The target is ferredoxin from Bacillaceae.

Target sequence: MALYTWINQETCIACGVCGATAPSIYDYDDEGIAFSLLGDNKGTEEVPFKYVEDVIDAQEGCPTESVKIRWEQTE

Starting nanobody, numbered sequentially along the chain: QVQLVESGGGLVQAGGSLRLSCAASGFAVSEAYTYWYRQAPGKEREWVAAISPGRGETEYADSVKGRFTISRDNAKNTVYLQMNSLKPEDTAVYYCYVIVMRRYWGQGTQVTVSA

Here is the predicted structure of the unmutated complex.
């Protein structure tokens, strides 16, 4: 199962947790709202395996559940 | 019903080799992110090697690059860590760790490298 991620920017409160937890995956816009660098926040690019743990930690630590993940079976 | 069974640890002299096995049940190893970690007495657990689902891309900690090889046998549903040119500093309990939607740890296997 490959891991994919994006931010629901409608619910993000600019708390800073996801960028601190996974700085190679998430960045912030001018208003401090997080977004995923992977696949332009569309959840279409696989998380590099070295960052998989960080992404899961960010998802678990997000206070508004704005960090989203999806698991996809590999072929 | 995920289970991870580690084996292959033991006592070996410096310069020697061991192969660790992580036999999995309840999921296909080809669908998991699989990692080897180790923990030496008095130290924090440290990452050693990883293999990705599907394509099986690998990565290693700098301290083991060129000496350790992670591999996967999908027919046996087993992940291996081949450890060559062992040093006393490699002495640790080695853990198989898997992410397949959830996190699963094995029980660990002791590797002791004598001078």
């Amino acid at each position: 199962m490959a891991l994919y991620t994006w931010i629901n920017q409608e619910t993000c409160i600019a708390c800073g947790v996801c960028g601190a937890t996974a700085p190679s995956i998430y960045d912030y816009d001018d208003e401090g709202i997080a977004f995923s660098l992977l696949g332009d926040n569309k959840g279409t690019e696989e998380v590099p395996f070295k960052y998989v743990e960080d992404v899961i930690d960010a998802q678990e630590g997000c206070p508004t559940e704005s960090v989203k993940i999806r698991w996809e079976q590999t072929e | 019903q995920v289970q991870l069974v580690e084996s292959g640890g033991g006592l070996v002299q410096a310069g020697g080799s061991l192969r660790l096995s992580c036999a999995a049940s309840g999921f296909a190893v080809s669908e998991a992110y699989t990692y080897w970690y180790r923990q030496a007495p008095g130290k924090e657990r440290e990452w050693v090697a990883a293999i990705s689902p599907g394509r099986g891309e690998t990565e290693y900690a700098d301290s083991v690059k060129g000496r350790f090889t992670i591999s996967r046998d999908n027919a046996k549903n087993t992940v291996y860590l081949q450890m060559n040119s062992l040093k006393p500093e490699d002495t640790a309990v080695y853990y198989c760790y898997v992410i397949v939607m959830r996190r699963y740890w094995g029980q660990g296997t002791q590797v002791t490298v004598s001078a």

Every structure and outcome described here was computed, and none rests on a binding measurement.

## Round 1: E31Q+P53V

The binder's E31, in CDR1, hydrogen-bonded to target M1 and T74 and lay against Q73, while P53, in CDR2, touched target M1 and T74. With both replaced, the model rated the design more likely to bind, and it became the current lead. Q31 kept the hydrogen bonds and settled against M1, and V53 met target A2 and T74. Shedding a negative charge near the target's acidic tail may have helped, but neither substitution was tested alone.

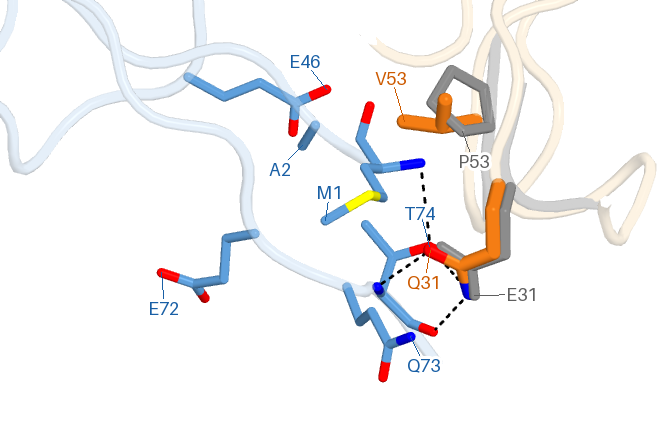
E31Q+P53V near target M1, A2, Q73 and T74, with old side chains in gray, new ones in orange and target residues in blue. Here and below, any dashes link polar atoms that lie close in one sampled model; only those that persist from model to model count as bonds in the text.

## Round 2: I99Y

I99, in CDR3, rested against the target's helix residues V52, E53 and I56 and its strand residue W71. Tyrosine made predicted binding far less likely, and isoleucine stayed. The model could not place the variant reliably. This largely hydrophobic patch probably needs a particular shape, which a long aromatic ring would not supply.

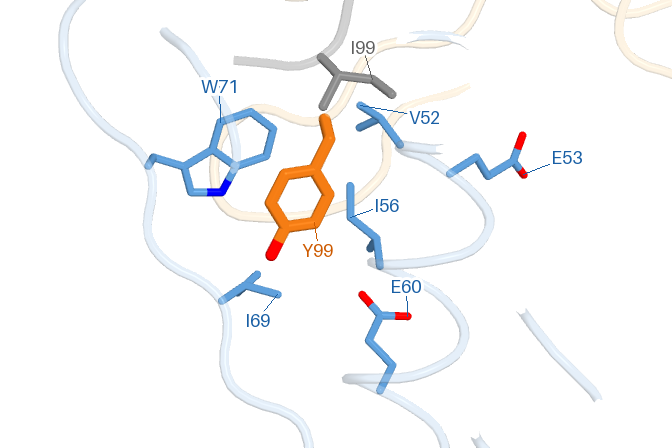
I99Y beside target V52, E53, I56 and W71.

## Round 3: S52R+G54A

In CDR2, S52 touched target F49, and G54 only grazed target T74. The pair came out less likely to bind in the model and was dropped. R52 kept the F49 contact and formed a salt bridge with target E46, while A54 brushed T74 and E75. However, the binder's Q31 lost its packing against M1, Q73 and T74. Either larger side chain might have shifted the neighboring loop, offsetting the new salt bridge.

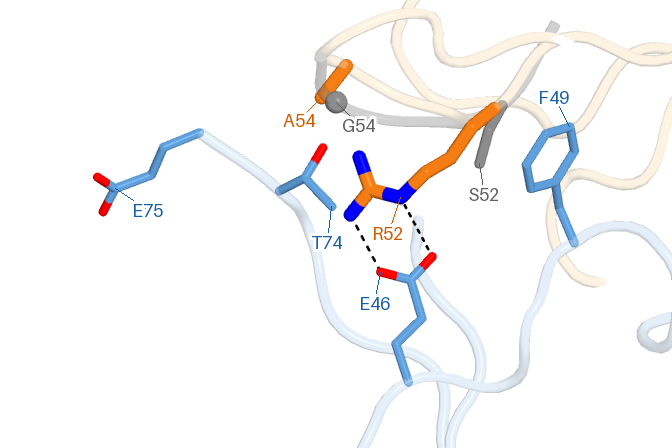
S52R+G54A with target E46, F49, T74 and E75.

## Round 4: R103N

The CDR3 residue R103 formed salt bridges with target E53, D57 and E60 and leaned on I56. By the model, the asparagine variant was much less likely to bind, so the current lead stood. No dependable pose emerged. Asparagine is short and neutral, and presumably could neither span the acidic face of this helix nor complement its charge.

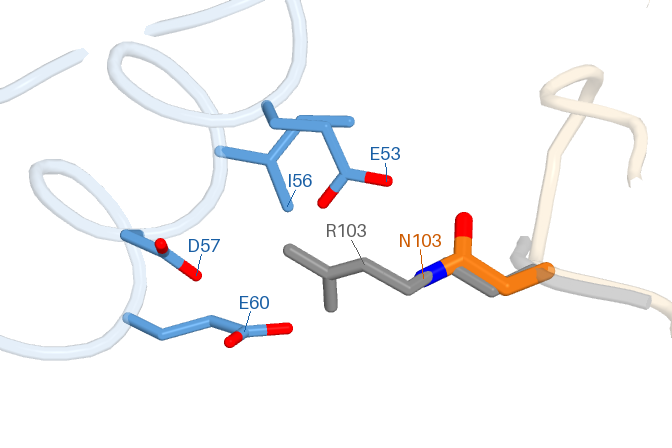
R103N, laid onto the earlier design's pose, with target E53, I56, D57 and E60.

## Round 5: Y35L

The binder's Y35, in CDR1, hydrogen-bonded to the backbone of target F49. Leucine lowered the modelled likelihood of binding and was not kept. L35 made no consistent contact with the target, and the binder also lost the packing of Q31 against Q73 and of Y33 against L3. Without tyrosine's reach and hydroxyl, CDR1 was probably less well anchored.

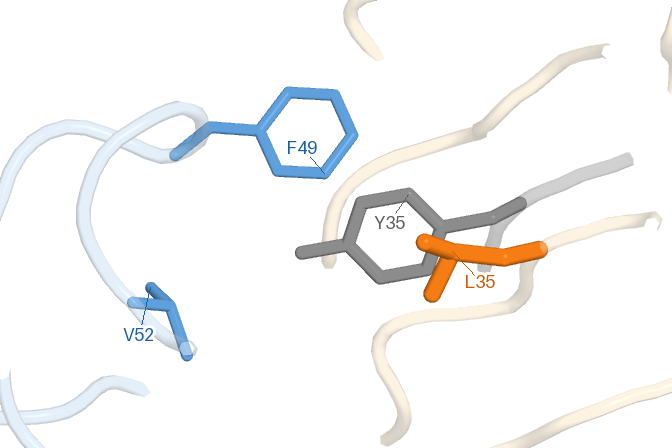
Y35L near target F49 and V52.

## Round 6: Y33E

Y33, also in CDR1, lay among target A2, L3, F49, V52 and W71 and hydrogen-bonded to the L3 backbone. The design with glutamate was far less likely to bind, according to the model, and was set aside. Its position on the target was left uncertain. The substitution removed a broad ring from a nonpolar site and brought a negative charge to an acidic protein, both plausible costs.

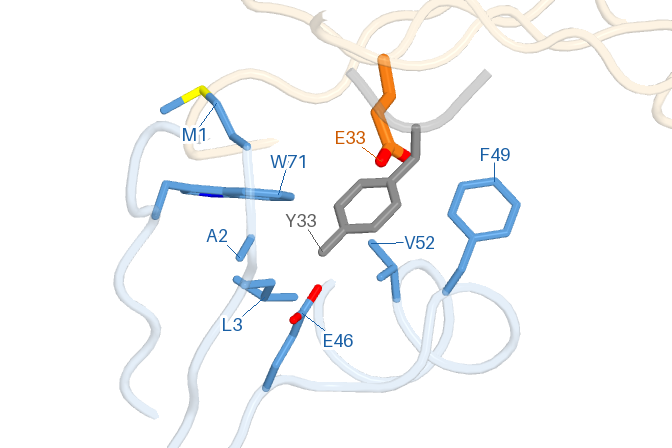
Y33E among target A2, L3, F49, V52 and W71.

## Round 7: A50L

The small CDR2 residue A50 sat against target F49. The model judged the leucine variant less likely to bind, and alanine remained. L50 still touched F49, and the binder's Y35 gained a contact with target E53, but Q31 lost packing against M1 and Q73, as did Y33 against L3. Extra bulk beside F49 may have nudged CDR1 out of its preferred seat.

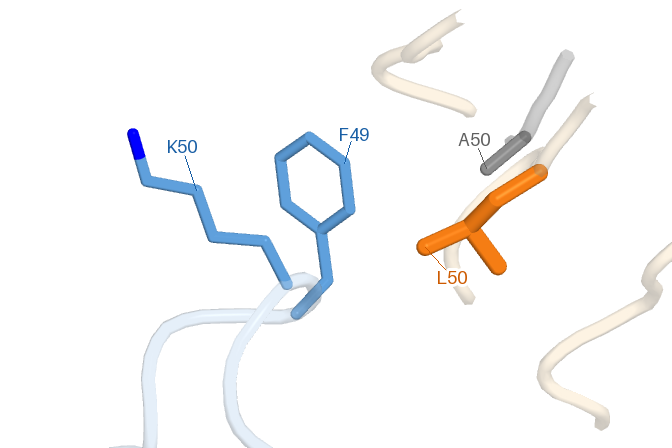
A50L next to target F49 and K50.

## Round 8: Y97H

Y97, in CDR3, both hydrogen-bonded to target E53 and pressed against it. Histidine made the design more likely to bind in the model, and this variant took over as the current lead. H97 kept the hydrogen bond without the packing. A smaller polar ring may suit the glutamate better, though the contacts alone did not explain the gain.

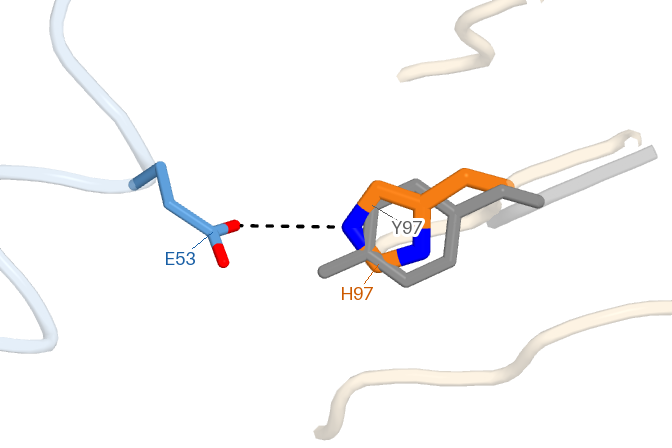
Y97H with target E53.

## Round 9: M101I

M101, in CDR3, touched target M1 and W71. Predicted binding became less likely with isoleucine, so methionine was retained. I101 reached the same residues, leaving no obvious cause in the contacts. Flexible, unbranched methionine may simply fit the tryptophan surface more closely.

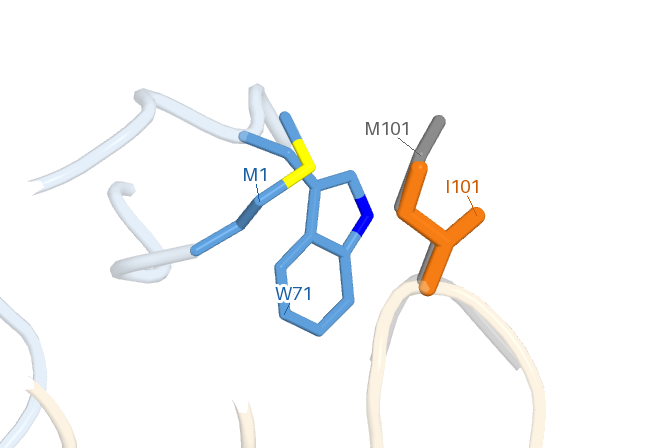
M101I beside target M1 and W71.

## Round 10: I99L

This substitution exchanged the binder's I99, still against target V52, E53, I56 and W71, for its isomer. The model found the result far less likely to bind, and the current lead was unchanged. L99 touched only E53. The binder's Y35 and Y37 picked up contacts with that same glutamate, while the hydrogen bonds from Y33 to target E46 and from Y35 to the F49 backbone disappeared. Taken with I99Y, this suggested that the site depended on isoleucine's compact, beta-branched shape as well as its hydrophobicity.

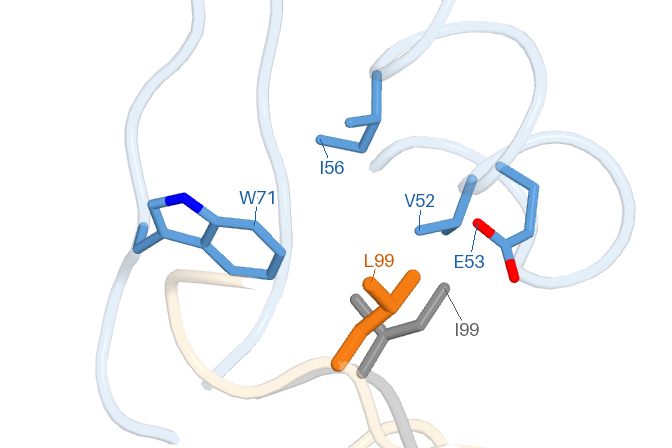
I99L against target V52, E53, I56 and W71.

## Round 11: V53H+R103Q

The binder's V53 contacted target A2 and T74, and R103 held its salt bridges to target E53, D57 and E60. Together, the substitutions left the design much less likely to bind by the model, and neither was carried forward. H53 added a contact with target M1 and a hydrogen bond to E46, but the binder's Q31 lost its hold on T74. Q103 managed only a hydrogen bond to D57. The missing charge was a likely cause, given R103N, although histidine's share could not be separated.

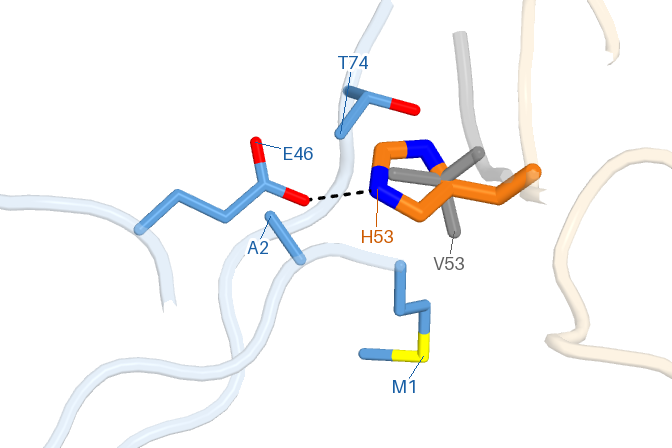
V53H near target M1, A2, E46 and T74.

## Round 12: S52V+T58S

The binder's S52 lay against target F49, which T58, further along CDR2, scarcely reached. The modelled chance of binding fell steeply, and both substitutions were discarded. The variant had no trustworthy placement on the target. A branched, nonpolar valine may have crowded F49, or serine at 58 may have loosened the loop, but the paired test could not distinguish these.

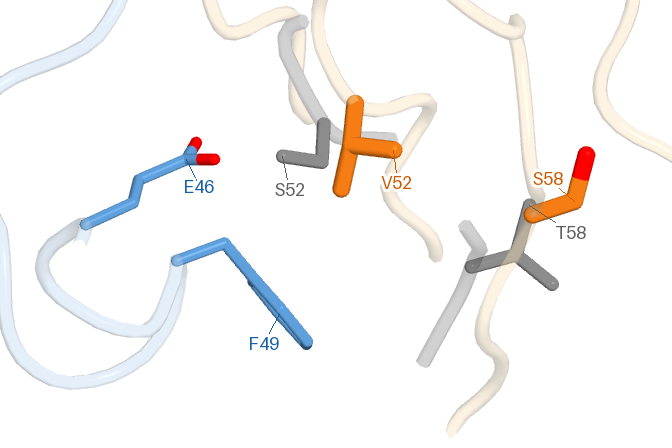
S52V+T58S with target E46 and F49.

## Round 13: R103Y

Besides its salt bridges to target E53, D57 and E60, the binder's R103 lay along E53 and I56. With tyrosine there, the model considered binding far less likely, and arginine stayed. Y103 preserved the packing and hydrogen-bonded to D57, but could form no salt bridges. Every neutral replacement had now fared badly, pointing to positive charge as the main requirement.

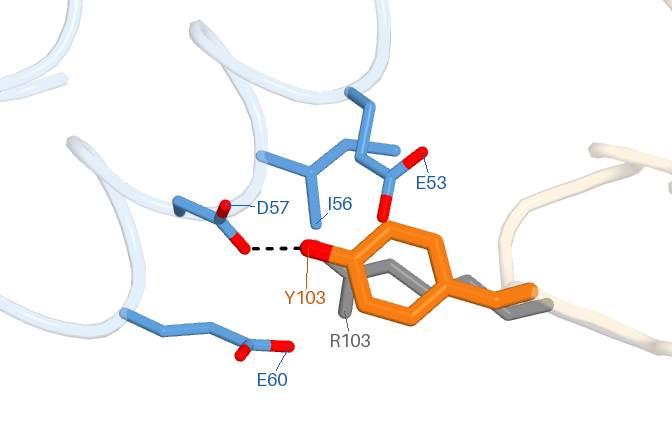
R103Y facing target E53, I56, D57 and E60.

## Round 14: S52N

Here the binder's S52, in contact with target F49, was changed on its own. Asparagine yielded a design the model deemed more likely to bind, and it became the current lead. N52 still touched F49, and the binder's Y33 lost its hydrogen bond to target E46, so the contacts did not account for the improvement. A modest polar side chain may suit this spot, although arginine and valine had been tried only alongside other substitutions.

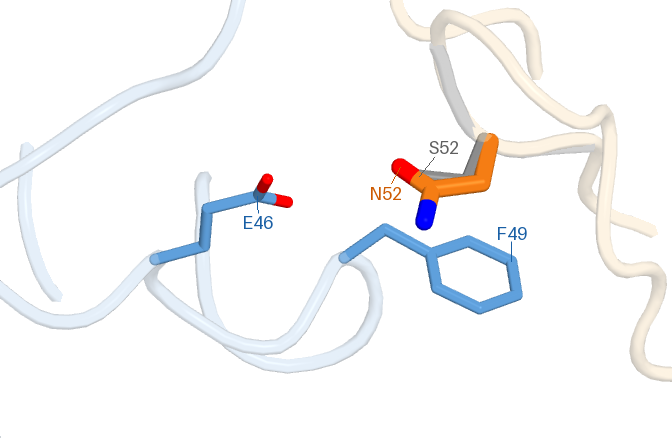
S52N near target E46 and F49.

## Round 15: S30Y

S30, in CDR1, made only glancing contact with target T74. The tyrosine variant was about as likely to bind in the model, and the current lead was kept. Y30 merely skimmed target T74 and E75. At the rim of the interface, the ring apparently found little to grip or to clash with.

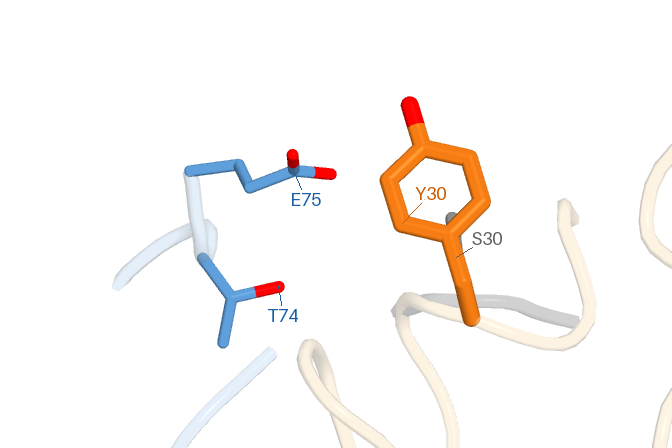
S30Y near target T74 and E75.

## Round 16: Y33M

The binder's Y33 still filled the site formed by target A2, L3, F49, V52 and W71, with its hydrogen bond to the L3 backbone. Methionine made binding much less likely by the model and was rejected. No convincing pose was found. Since a neutral, hydrophobic residue fared badly just as glutamate had, the site probably needed tyrosine's flat ring, its hydroxyl or both.

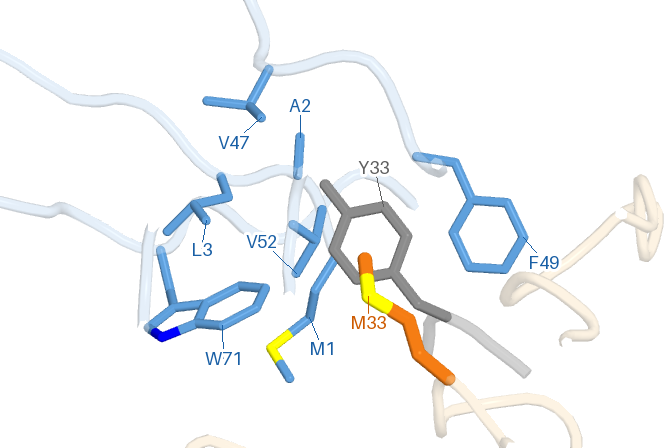
Y33M among target A2, L3, F49, V52 and W71.

## What this target wants from a binder

The best design came from round 14 and carried E31Q+S52N+P53V+Y97H. The model rated it far more likely to bind than the starting nanobody, with moderate confidence in the interface.

Final sequence: QVQLVESGGGLVQAGGSLRLSCAASGFAVSQAYTYWYRQAPGKEREWVAAINVGRGETEYADSVKGRFTISRDNAKNTVYLQMNSLKPEDTAVYYCHVIVMRRYWGQGTQVTVSA

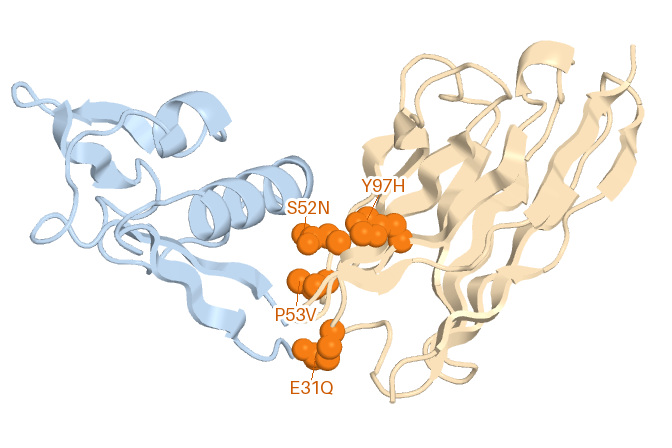
The whole final complex, with the target in pale blue, the binder in pale orange and the side chains that differ from the start as orange spheres.

The predictions favored an interface carried by binder positions 33, 99 and 103. They called for tyrosine at 33, reaching the target's L3 backbone through a nonpolar site; isoleucine at 99, fitted against target V52, I56 and W71; and a long, positively charged arginine at 103, facing target E53, D57 and E60.

Around that core, the model preferred tyrosine at binder position 35 for its bond to the target's F49 backbone, small alanine at 50 and asparagine at 52 beside F49, histidine at 97 toward target E53, and flexible methionine at 101 against target M1 and W71. Binder Q31 and V53, near the target's chain ends, were favored as a pair, and position 30 tolerated a larger residue without benefit.

The predictions argued against neutralizing position 103, giving up the tyrosine at 33 or 35, reshaping 99 or 101, and adding bulk at 50. New bonds to target E46 did not rescue variants in which the binder's Q31 lost contacts with the chain ends.